Side-chain edits in a minibinder for a bacterial phosphoribohydrolase

The starting design is a 94-residue minibinder that sets its first helix and fourth strand against cytokinin riboside 5'-monophosphate phosphoribohydrolase from Bacteroidota. All structures and binding effects here come from computation, not experiment.

Target sequence: MKIAIFCSANNNIDKAYFEKTEALGRWLAKRGDDVVCGGCNIGLMECVARAAHEAGAQVVGVVPRMVEREGRSSEYLDVEILCDNLSDRKDLMLAKSDVSIALPGGIGTLDEIFSMAASATIGYHRKPVILYNIAAFWSPLVTFLDYLETQHMIRGDYRRLIQVANTLEELDCCLSRIGR

Starting design: MSERERELREDIERLMRFVFDDIGEILRESRARTVRFDDGSEVIFELDPETRKALAFVFISPHGNEYYVRLRSARYNDAPIDPNKVYEAKVRRR

Predicted starting complex, target first:
């Protein structure tokens, strides 16, 4: 499968996020999956790219031209696609991906999660986003989405679009349903 | 969806298919700097002057739009490319 990864590009985060992200990258490669990521040479973004690449996966980075010019592209990308803006970056990351996995991250990661979910809601695609809930990082978001459901602000069951996996075993179950 | 948005989505899907599915085989089969596809698209490799390995390529879509892609740690990029060779390819149908 082609897996899009959304995550933090910040080194000043919990070390447990790096340990689980490294394990994820190797696990995806051993499954025979390939990775699409933001391609920056910092944080979890570098960590997943390196782990996947070293374990034999093809890693495609979609990198804004400014980031590339500043020398901030990961060296663990097999292929680097340059983009001019964040909207094109999201489109490129999703074009041939079968599924998206969100690792711990900030505003940019939330933007990617909700852009994917919103476009699926209006019927542009049927690809889910899976929150890999390392150390319960995503639990507050899930609680807030549940609250939005109780307020009738979400049509239907958001969990078809935004799924949660707390372990690699649960993530494997999620990916297996997409694969059929 | 506008015609421009539809063309962009088609171009991106075509480019990503080449990146994920086709490039390794085409590099190994052709060793060519220029690959022309039967849908009117093209790939033109940028070569390292010393090693003749591909550093990057430009993808020219069937709509004439251009996309620049770098080959950084790609494992299928393991041999020199003929700078004067043009290879004719067919788009995979799936």
């Amino acid at each position: 499968m082609k897996i899009a990864i959304f995550c933090s590009a910040n080194n000043n985060i919990d070390k447990a996020y790096f340990e689980k992200t490294e394990a994820l990258g190797r696990w995806l490669a051993k499954r025979g999956d390939d990775v699409v990521c933001g391609g920056c040479n910092i944080g979890l973004m570098e960590c997943v790219a390196r782990a996947a690449h070293e374990a034999g996966a093809q890693v495609v980075g979609v990198v804004p031209r400014m980031v590339e010019r500043e020398g901030r592209s990961s060296e663990y990308l097999d292929v680097e696609i340059l983009c001019d803006n964040l909207s094109d970056r999201k489109d490129l990351m999703l074009a041939k991906s079968d599924v998206s996995i969100a690792l711990p991250g900030g505003i940019g990661t939330l933007d990617e999660i909700f852009s994917m979910a919103a476009s699926a809601t209006i019927g542009y695609h049927r690809k889910p986003v899976i929150l890999y809930n390392i150390a319960a990082f995503w639990s507050p978001l899930v609680t807030f989405l549940d609250y939005l459901e109780t307020q009738h602000m979400i049509r239907g069951d958001y969990r078809r679009l935004i799924q949660v996996a707390n372990t690699l075993e649960e993530l494997d179950c999620c990916l297996s349903r997409i694969g059929r | 969806m506008s015609e421009r948005e539809r063309e962009l989505r088609e171009d991106i899907e075509r480019l990503m298919r080449f990146v994920f599915d086709d490039i390794g085989e085409i590099l190994r089969e052709s060793r060519a700097r220029t690959v022309r596809f039967d849908d009117g698209s093209e790939v033109i490799f940028e070569l390292d002057p010393e090693t003749r390995k591909a550093l990057a390529f430009v993808f020219i879509s069937p709509h004439g739009n251009e996309y620049y892609v770098r080959l950084r740690s790609a494992r299928y990029n393991d041999a020199p490319i003929d700078p004067n060779k043009v290879y004719e390819a067919k788009v995979r149908r799936r």

On the binder's helix, Ile12, Met16, Val19 and Phe20 cover a largely nonpolar patch flanked by target Lys2 and Lys96. The binder's strand and following loop form backbone hydrogen bonds with target Glu80 and Asp78. Each round edits the current lead, the best binder so far, and only improvements carry forward.

1. Q: Loop residue Arg72 touches target Leu77 and forms a salt bridge with target Glu80. What does arginine 72 to lysine do?

A: The edit is predicted to be harmless, and the current lead stays. Lysine keeps both contacts and adds hydrogen bonds to target Ser73 and Ser74, apparently an equivalent fit.

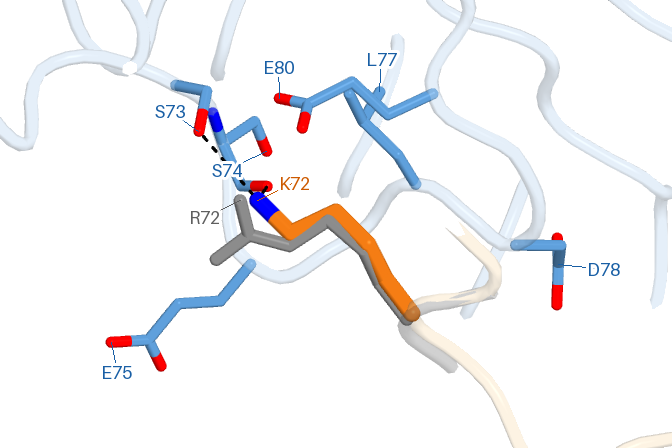
Arginine 72 to lysine near target Leu77 and Glu80, with the old side chain gray, the new orange and target residues blue. The close-ups each come from a single predicted structure, whose polar contacts are dashed; a bond that most other predictions lack is treated as absent in the text.

2. Q: Leu71, on the fourth strand, only grazes target Asp78 and Val79. How does leucine 71 to glutamate fare?

A: The variant is a poorer predicted binder. No reliable pose emerges, but a negative charge near target Asp78 may be unwelcome.

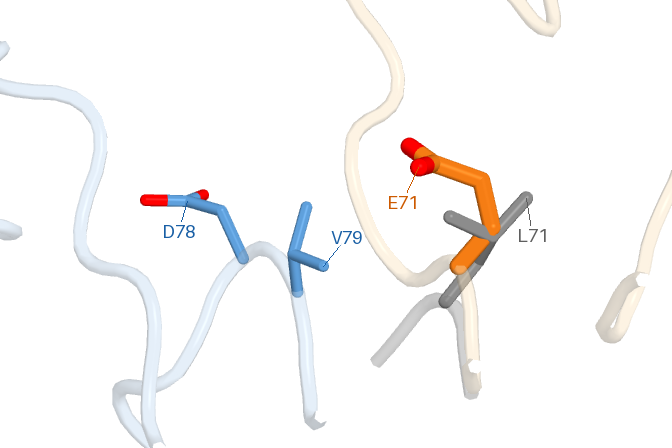
Leucine 71 to glutamate beside target Asp78 and Val79.

3. Q: At the same lightly touching position, what about leucine 71 to valine?

A: Predicted binding is about unchanged. Valine still brushes target Asp78 and, being nonpolar and suited to strands, plausibly fills leucine's role.

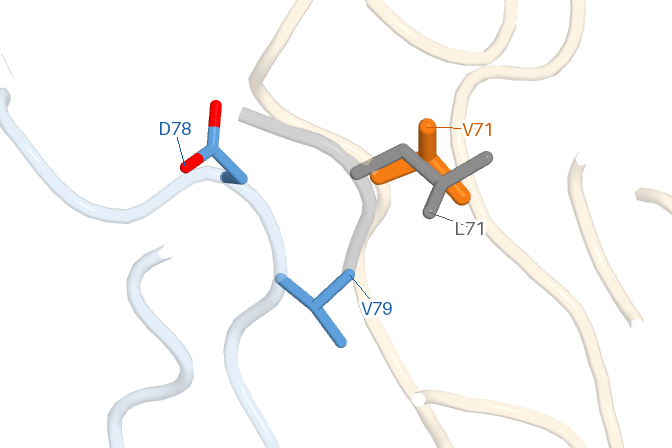
Leucine 71 to valine beside target Asp78 and Val79.

4. Q: Helix residue Phe20 rests against target Lys2, Asp34, Val36, Val60 and Lys96. What follows from phenylalanine 20 to glutamate?

A: This is predicted to be harmless, with no gain. Salt bridges to both target lysines may offset the lost nonpolar packing.

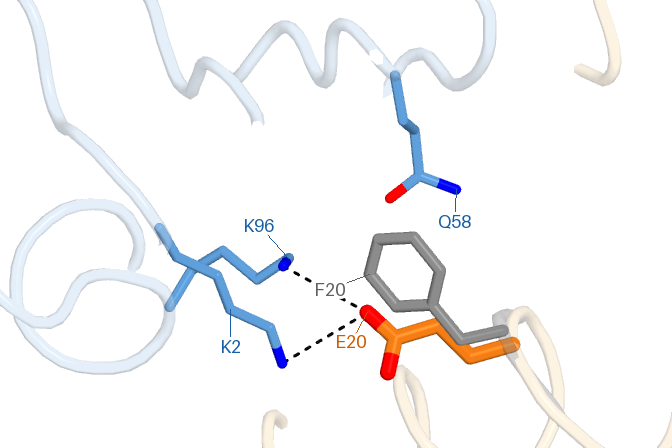
Phenylalanine 20 to glutamate near target Lys2 and Lys96, with the old binder laid onto the new pose.

5. Q: Strand residue Arg70 pairs its charge with target Glu68 and its backbone with target Glu80. Does arginine 70 to glutamine matter?

A: It makes little predicted difference. The salt bridge goes while the backbone bond stays, suggesting that the charge is dispensable.

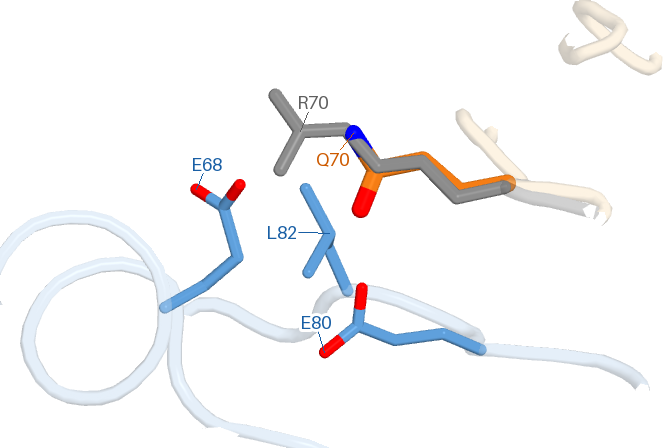
Arginine 70 to glutamine near target Glu68 and Glu80.

6. Q: Phe20 lies between the target lysines, and Arg72 meets target Glu80. What comes of phenylalanine 20 to leucine with arginine 72 to lysine?

A: This design is a better predicted binder and becomes the current lead. Leu20 contacts target Lys2, Val36 and Lys96, and binder Met16 now reaches target Leu92. Since Lys72 alone is neutral, leucine probably drives the gain, perhaps by letting the helix settle.

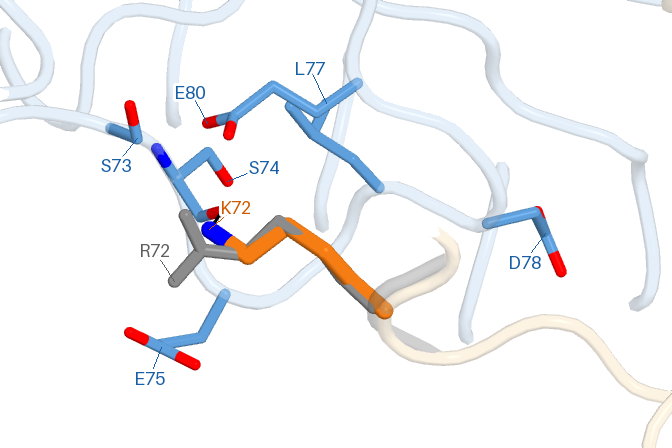
Arginine 72 to lysine near target Ser74, Leu77 and Glu80.

7. Q: Lys72 contacts target Ser74, Leu77, Asp78 and Glu80. How does lysine 72 to asparagine compare?

A: The swap is predicted to be harmless but is not kept. Only the backbone bond to target Asp78 survives at this position, so the salt bridge seems optional here too.

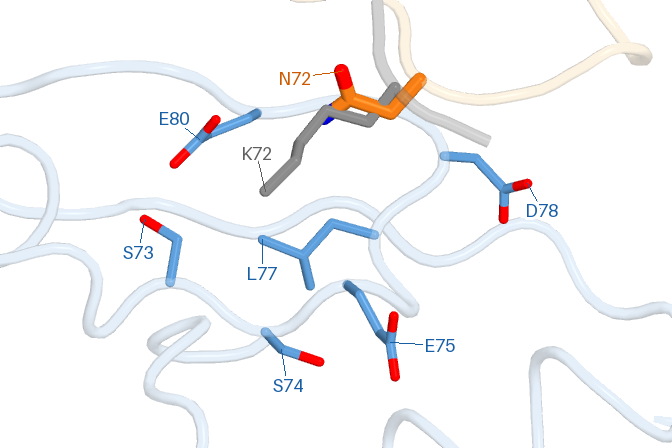
Lysine 72 to asparagine near target Asp78 and Glu80.

8. Q: Helix residue Ile23 has no lasting contact with the target. What does isoleucine 23 to leucine do?

A: Predicted to be helpful, the edit joins the current lead. Leu23 just reaches target Val79, and the loop's contacts shift, with binder Ser73 bonding to target Asp78. Leucine's greater preference for helices may contribute.

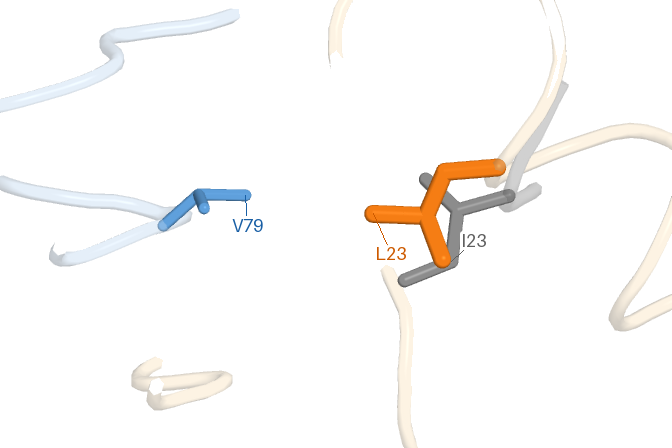
Isoleucine 23 to leucine beside target Val79.

9. Q: Leu20 meets target Val36, Lys72 meets target Glu80, and the binder's loop residue Tyr76 lies against target Gln58, Asp78 and Val79. What about leucine 20 to histidine, lysine 72 to leucine and tyrosine 76 to glutamine?

A: The result is a far poorer predicted binder, with no dependable pose. Disturbing helix and loop together may be too much, though no single edit can be blamed.

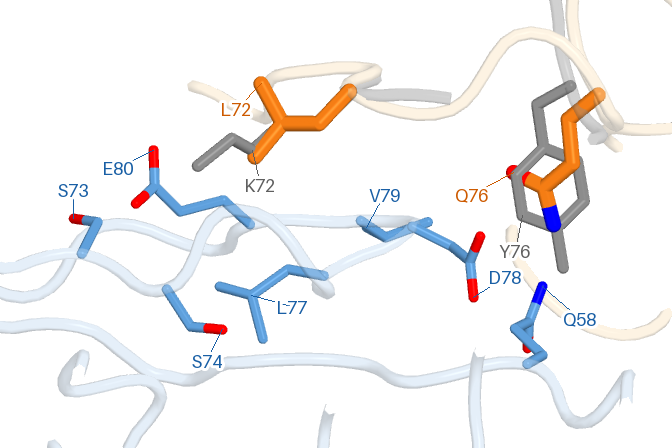
Lysine 72 to leucine and tyrosine 76 to glutamine near target Gln58, Asp78 and Glu80.

10. Q: On the helix, Ile12 contacts target Asp91 and Leu92, while Leu15 skims target Ile81 and Leu92. Lys72 still pairs with target Glu80. How do isoleucine 12 to leucine, leucine 15 to methionine and lysine 72 to aspartate fare?

A: Together they are predicted to be very harmful. Leu12 loses target Asp91, Met15 stays peripheral, and Asp72 loses the salt bridge. Repulsion from target Asp78 and Glu80 is plausible, but the effects are not separated.

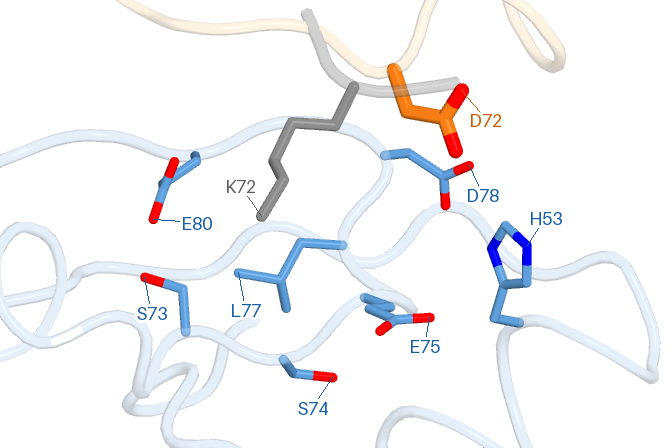
Lysine 72 to aspartate near target Asp78 and Glu80.

11. Q: Helix residue Met16 nestles among target Ile81, Leu92, Ala95 and Lys96. What follows from methionine 16 to valine?

A: This makes a much poorer predicted binder. Valine retains only target Lys96. Short and branched, it probably cannot span the patch as flexible methionine does.

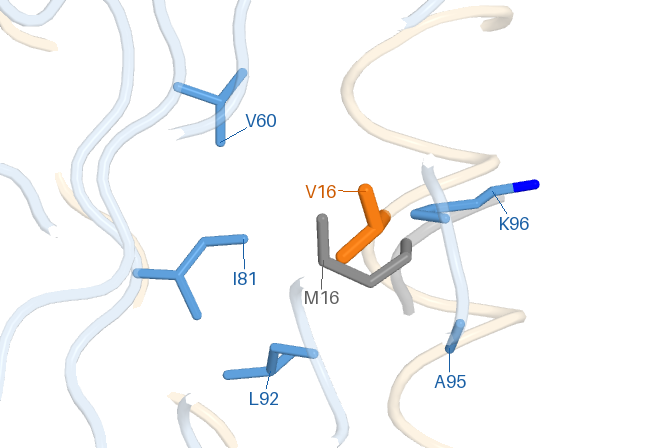
Methionine 16 to valine among target Ile81, Leu92, Ala95 and Lys96.

12. Q: Arg70 bridges to target Glu68 and Glu80, and binder Tyr76 touches target Gln58, Asp78 and Val79. What happens with arginine 70 to methionine and tyrosine 76 to serine?

A: The pair is predicted to be harmful. Met70 keeps the backbone bond and packs without salt bridges, while Ser76 loses steady contact. Since glutamine is tolerated at 70 in round 5, the missing ring is the likelier cause, though untested alone.

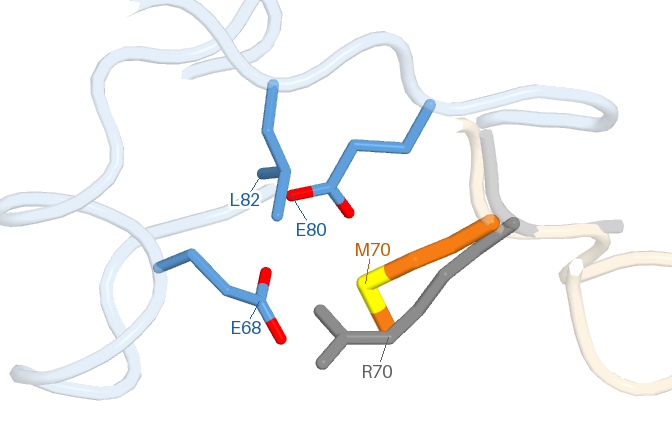
Arginine 70 to methionine near target Glu68, Glu80 and Leu82.

13. Q: Ala56, on the binder's third strand, makes no persistent target contact. Does alanine 56 to glycine matter?

A: It gives a better predicted binder, which becomes the current lead. Glycine makes no steady contact either, so the contacts leave this gain unexplained.

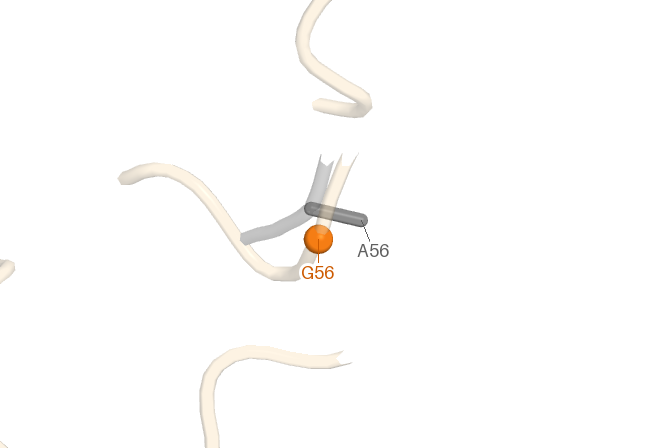
Alanine 56 to glycine, with no target residue close enough to draw.

14. Q: Helix residue Arg17 lies against target Lys96. In the loop, binder Ser73 and Arg75 both engage target Asp78, and Arg75 also bonds to the backbone of target Gly56 and Ala57. What about arginine 17 to valine, serine 73 to methionine and arginine 75 to isoleucine?

A: The combination is predicted to be harmful. Val17 still touches target Lys96 and Met73 meets target His53 and Asp78, but Ile75 holds nothing steadily. The loop's lost polar contacts may be responsible.

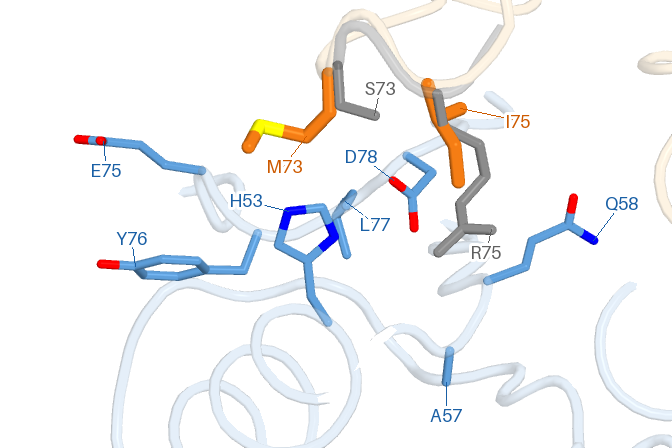
Serine 73 to methionine and arginine 75 to isoleucine near target His53, Ala57 and Asp78.

15. Q: The binder's own Ile81 sits in a loop without stable target contact. What does isoleucine 81 to valine do?

A: It is predicted to be harmless, and the current lead stays. Valine likewise makes no stable contact, so the lost methyl group probably matters little.

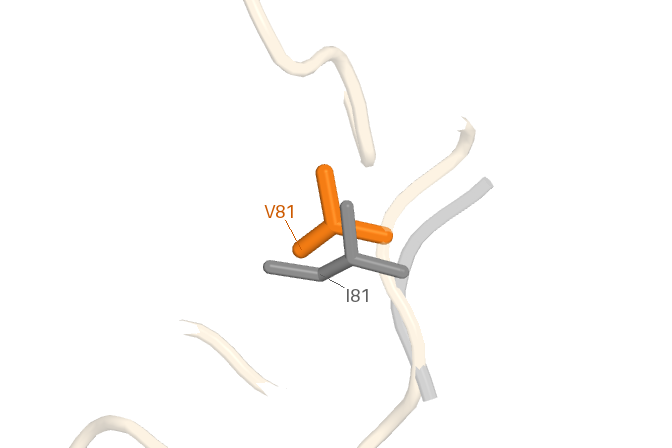
Isoleucine 81 to valine, with no target residue close enough to draw.

16. Q: Helix residue Leu8 grazes target Asp88, Arg17 adjoins target Lys96, and loop residue Ala79 has no regular target partner. How do leucine 8 to valine, arginine 17 to glutamate and alanine 79 to isoleucine fare?

A: The set is predicted to be helpful and enters the current lead. Packing hardly changes, but Glu17 removes a like charge beside target Lys96. That relief could explain the gain, although no salt bridge appears and no edit is isolated.

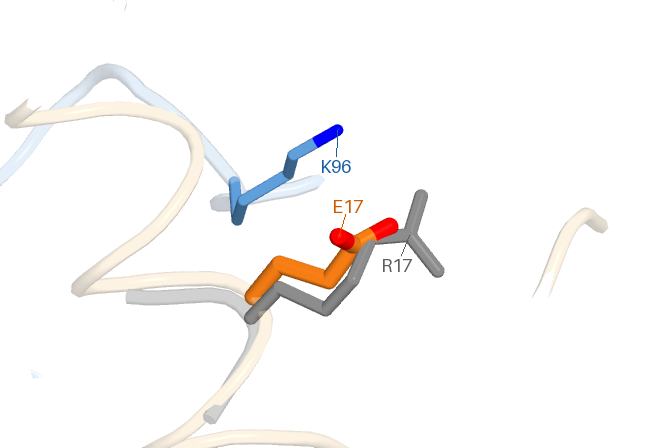
Arginine 17 to glutamate beside target Lys96.

17. Q: Leu20 touches target Lys2, Val36 and Lys96. What comes of leucine 20 to threonine?

A: A poorer predicted binder results. Threonine reaches only target Lys2, apparently supplying neither the packing of leucine or phenylalanine nor glutamate's compensating salt bridges.

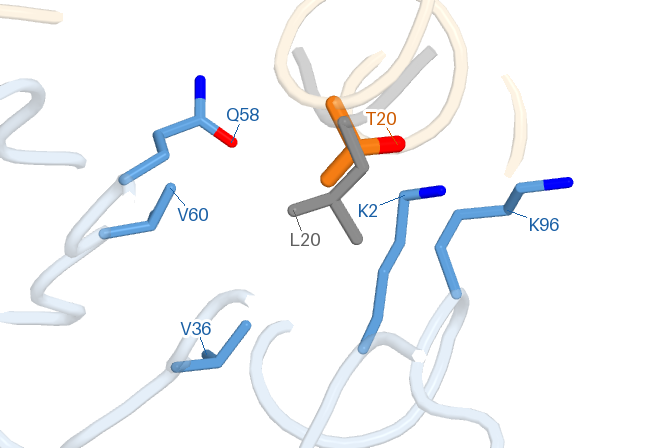
Leucine 20 to threonine near target Lys2, Val36 and Lys96.

The best design comes from round 16 and is a far better predicted binder than the start. It carries Val8, Glu17, Leu20, Leu23, Gly56, Lys72 and Ile79, and its interface is confidently modelled.

Final design: MSEREREVREDIERLMEFVLDDLGEILRESRARTVRFDDGSEVIFELDPETRKALGFVFISPHGNEYYVRLKSARYNDIPIDPNKVYEAKVRRR

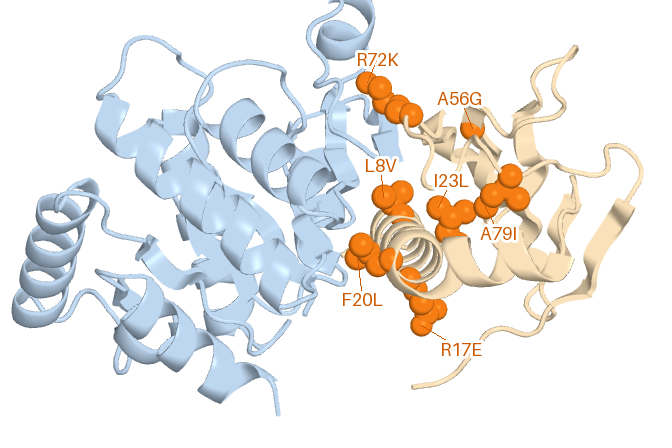
The final complex, with the target pale blue, the binder pale orange and side chains that differ from the start as orange spheres.

Against this target, the predictions favor a helix with a long nonpolar side chain at 16 and leucine at 20, covering target Ile81, Leu92 and Val36 with support from binder Ile12 and Val19. They also favor binder Leu23 and Gly56, and possibly an acid at 17. Binder positions 70 and 72 supply backbone hydrogen bonds, and each tolerates a neutral polar side chain. Binder Arg75 and Tyr76 appear worth keeping as a charge and an aromatic ring against target Asp78 and Gln58, though that evidence comes from combined edits. The predictions disfavor short, branched side chains at 16 and 20, glutamate at 71 and, less certainly, aspartate at 72.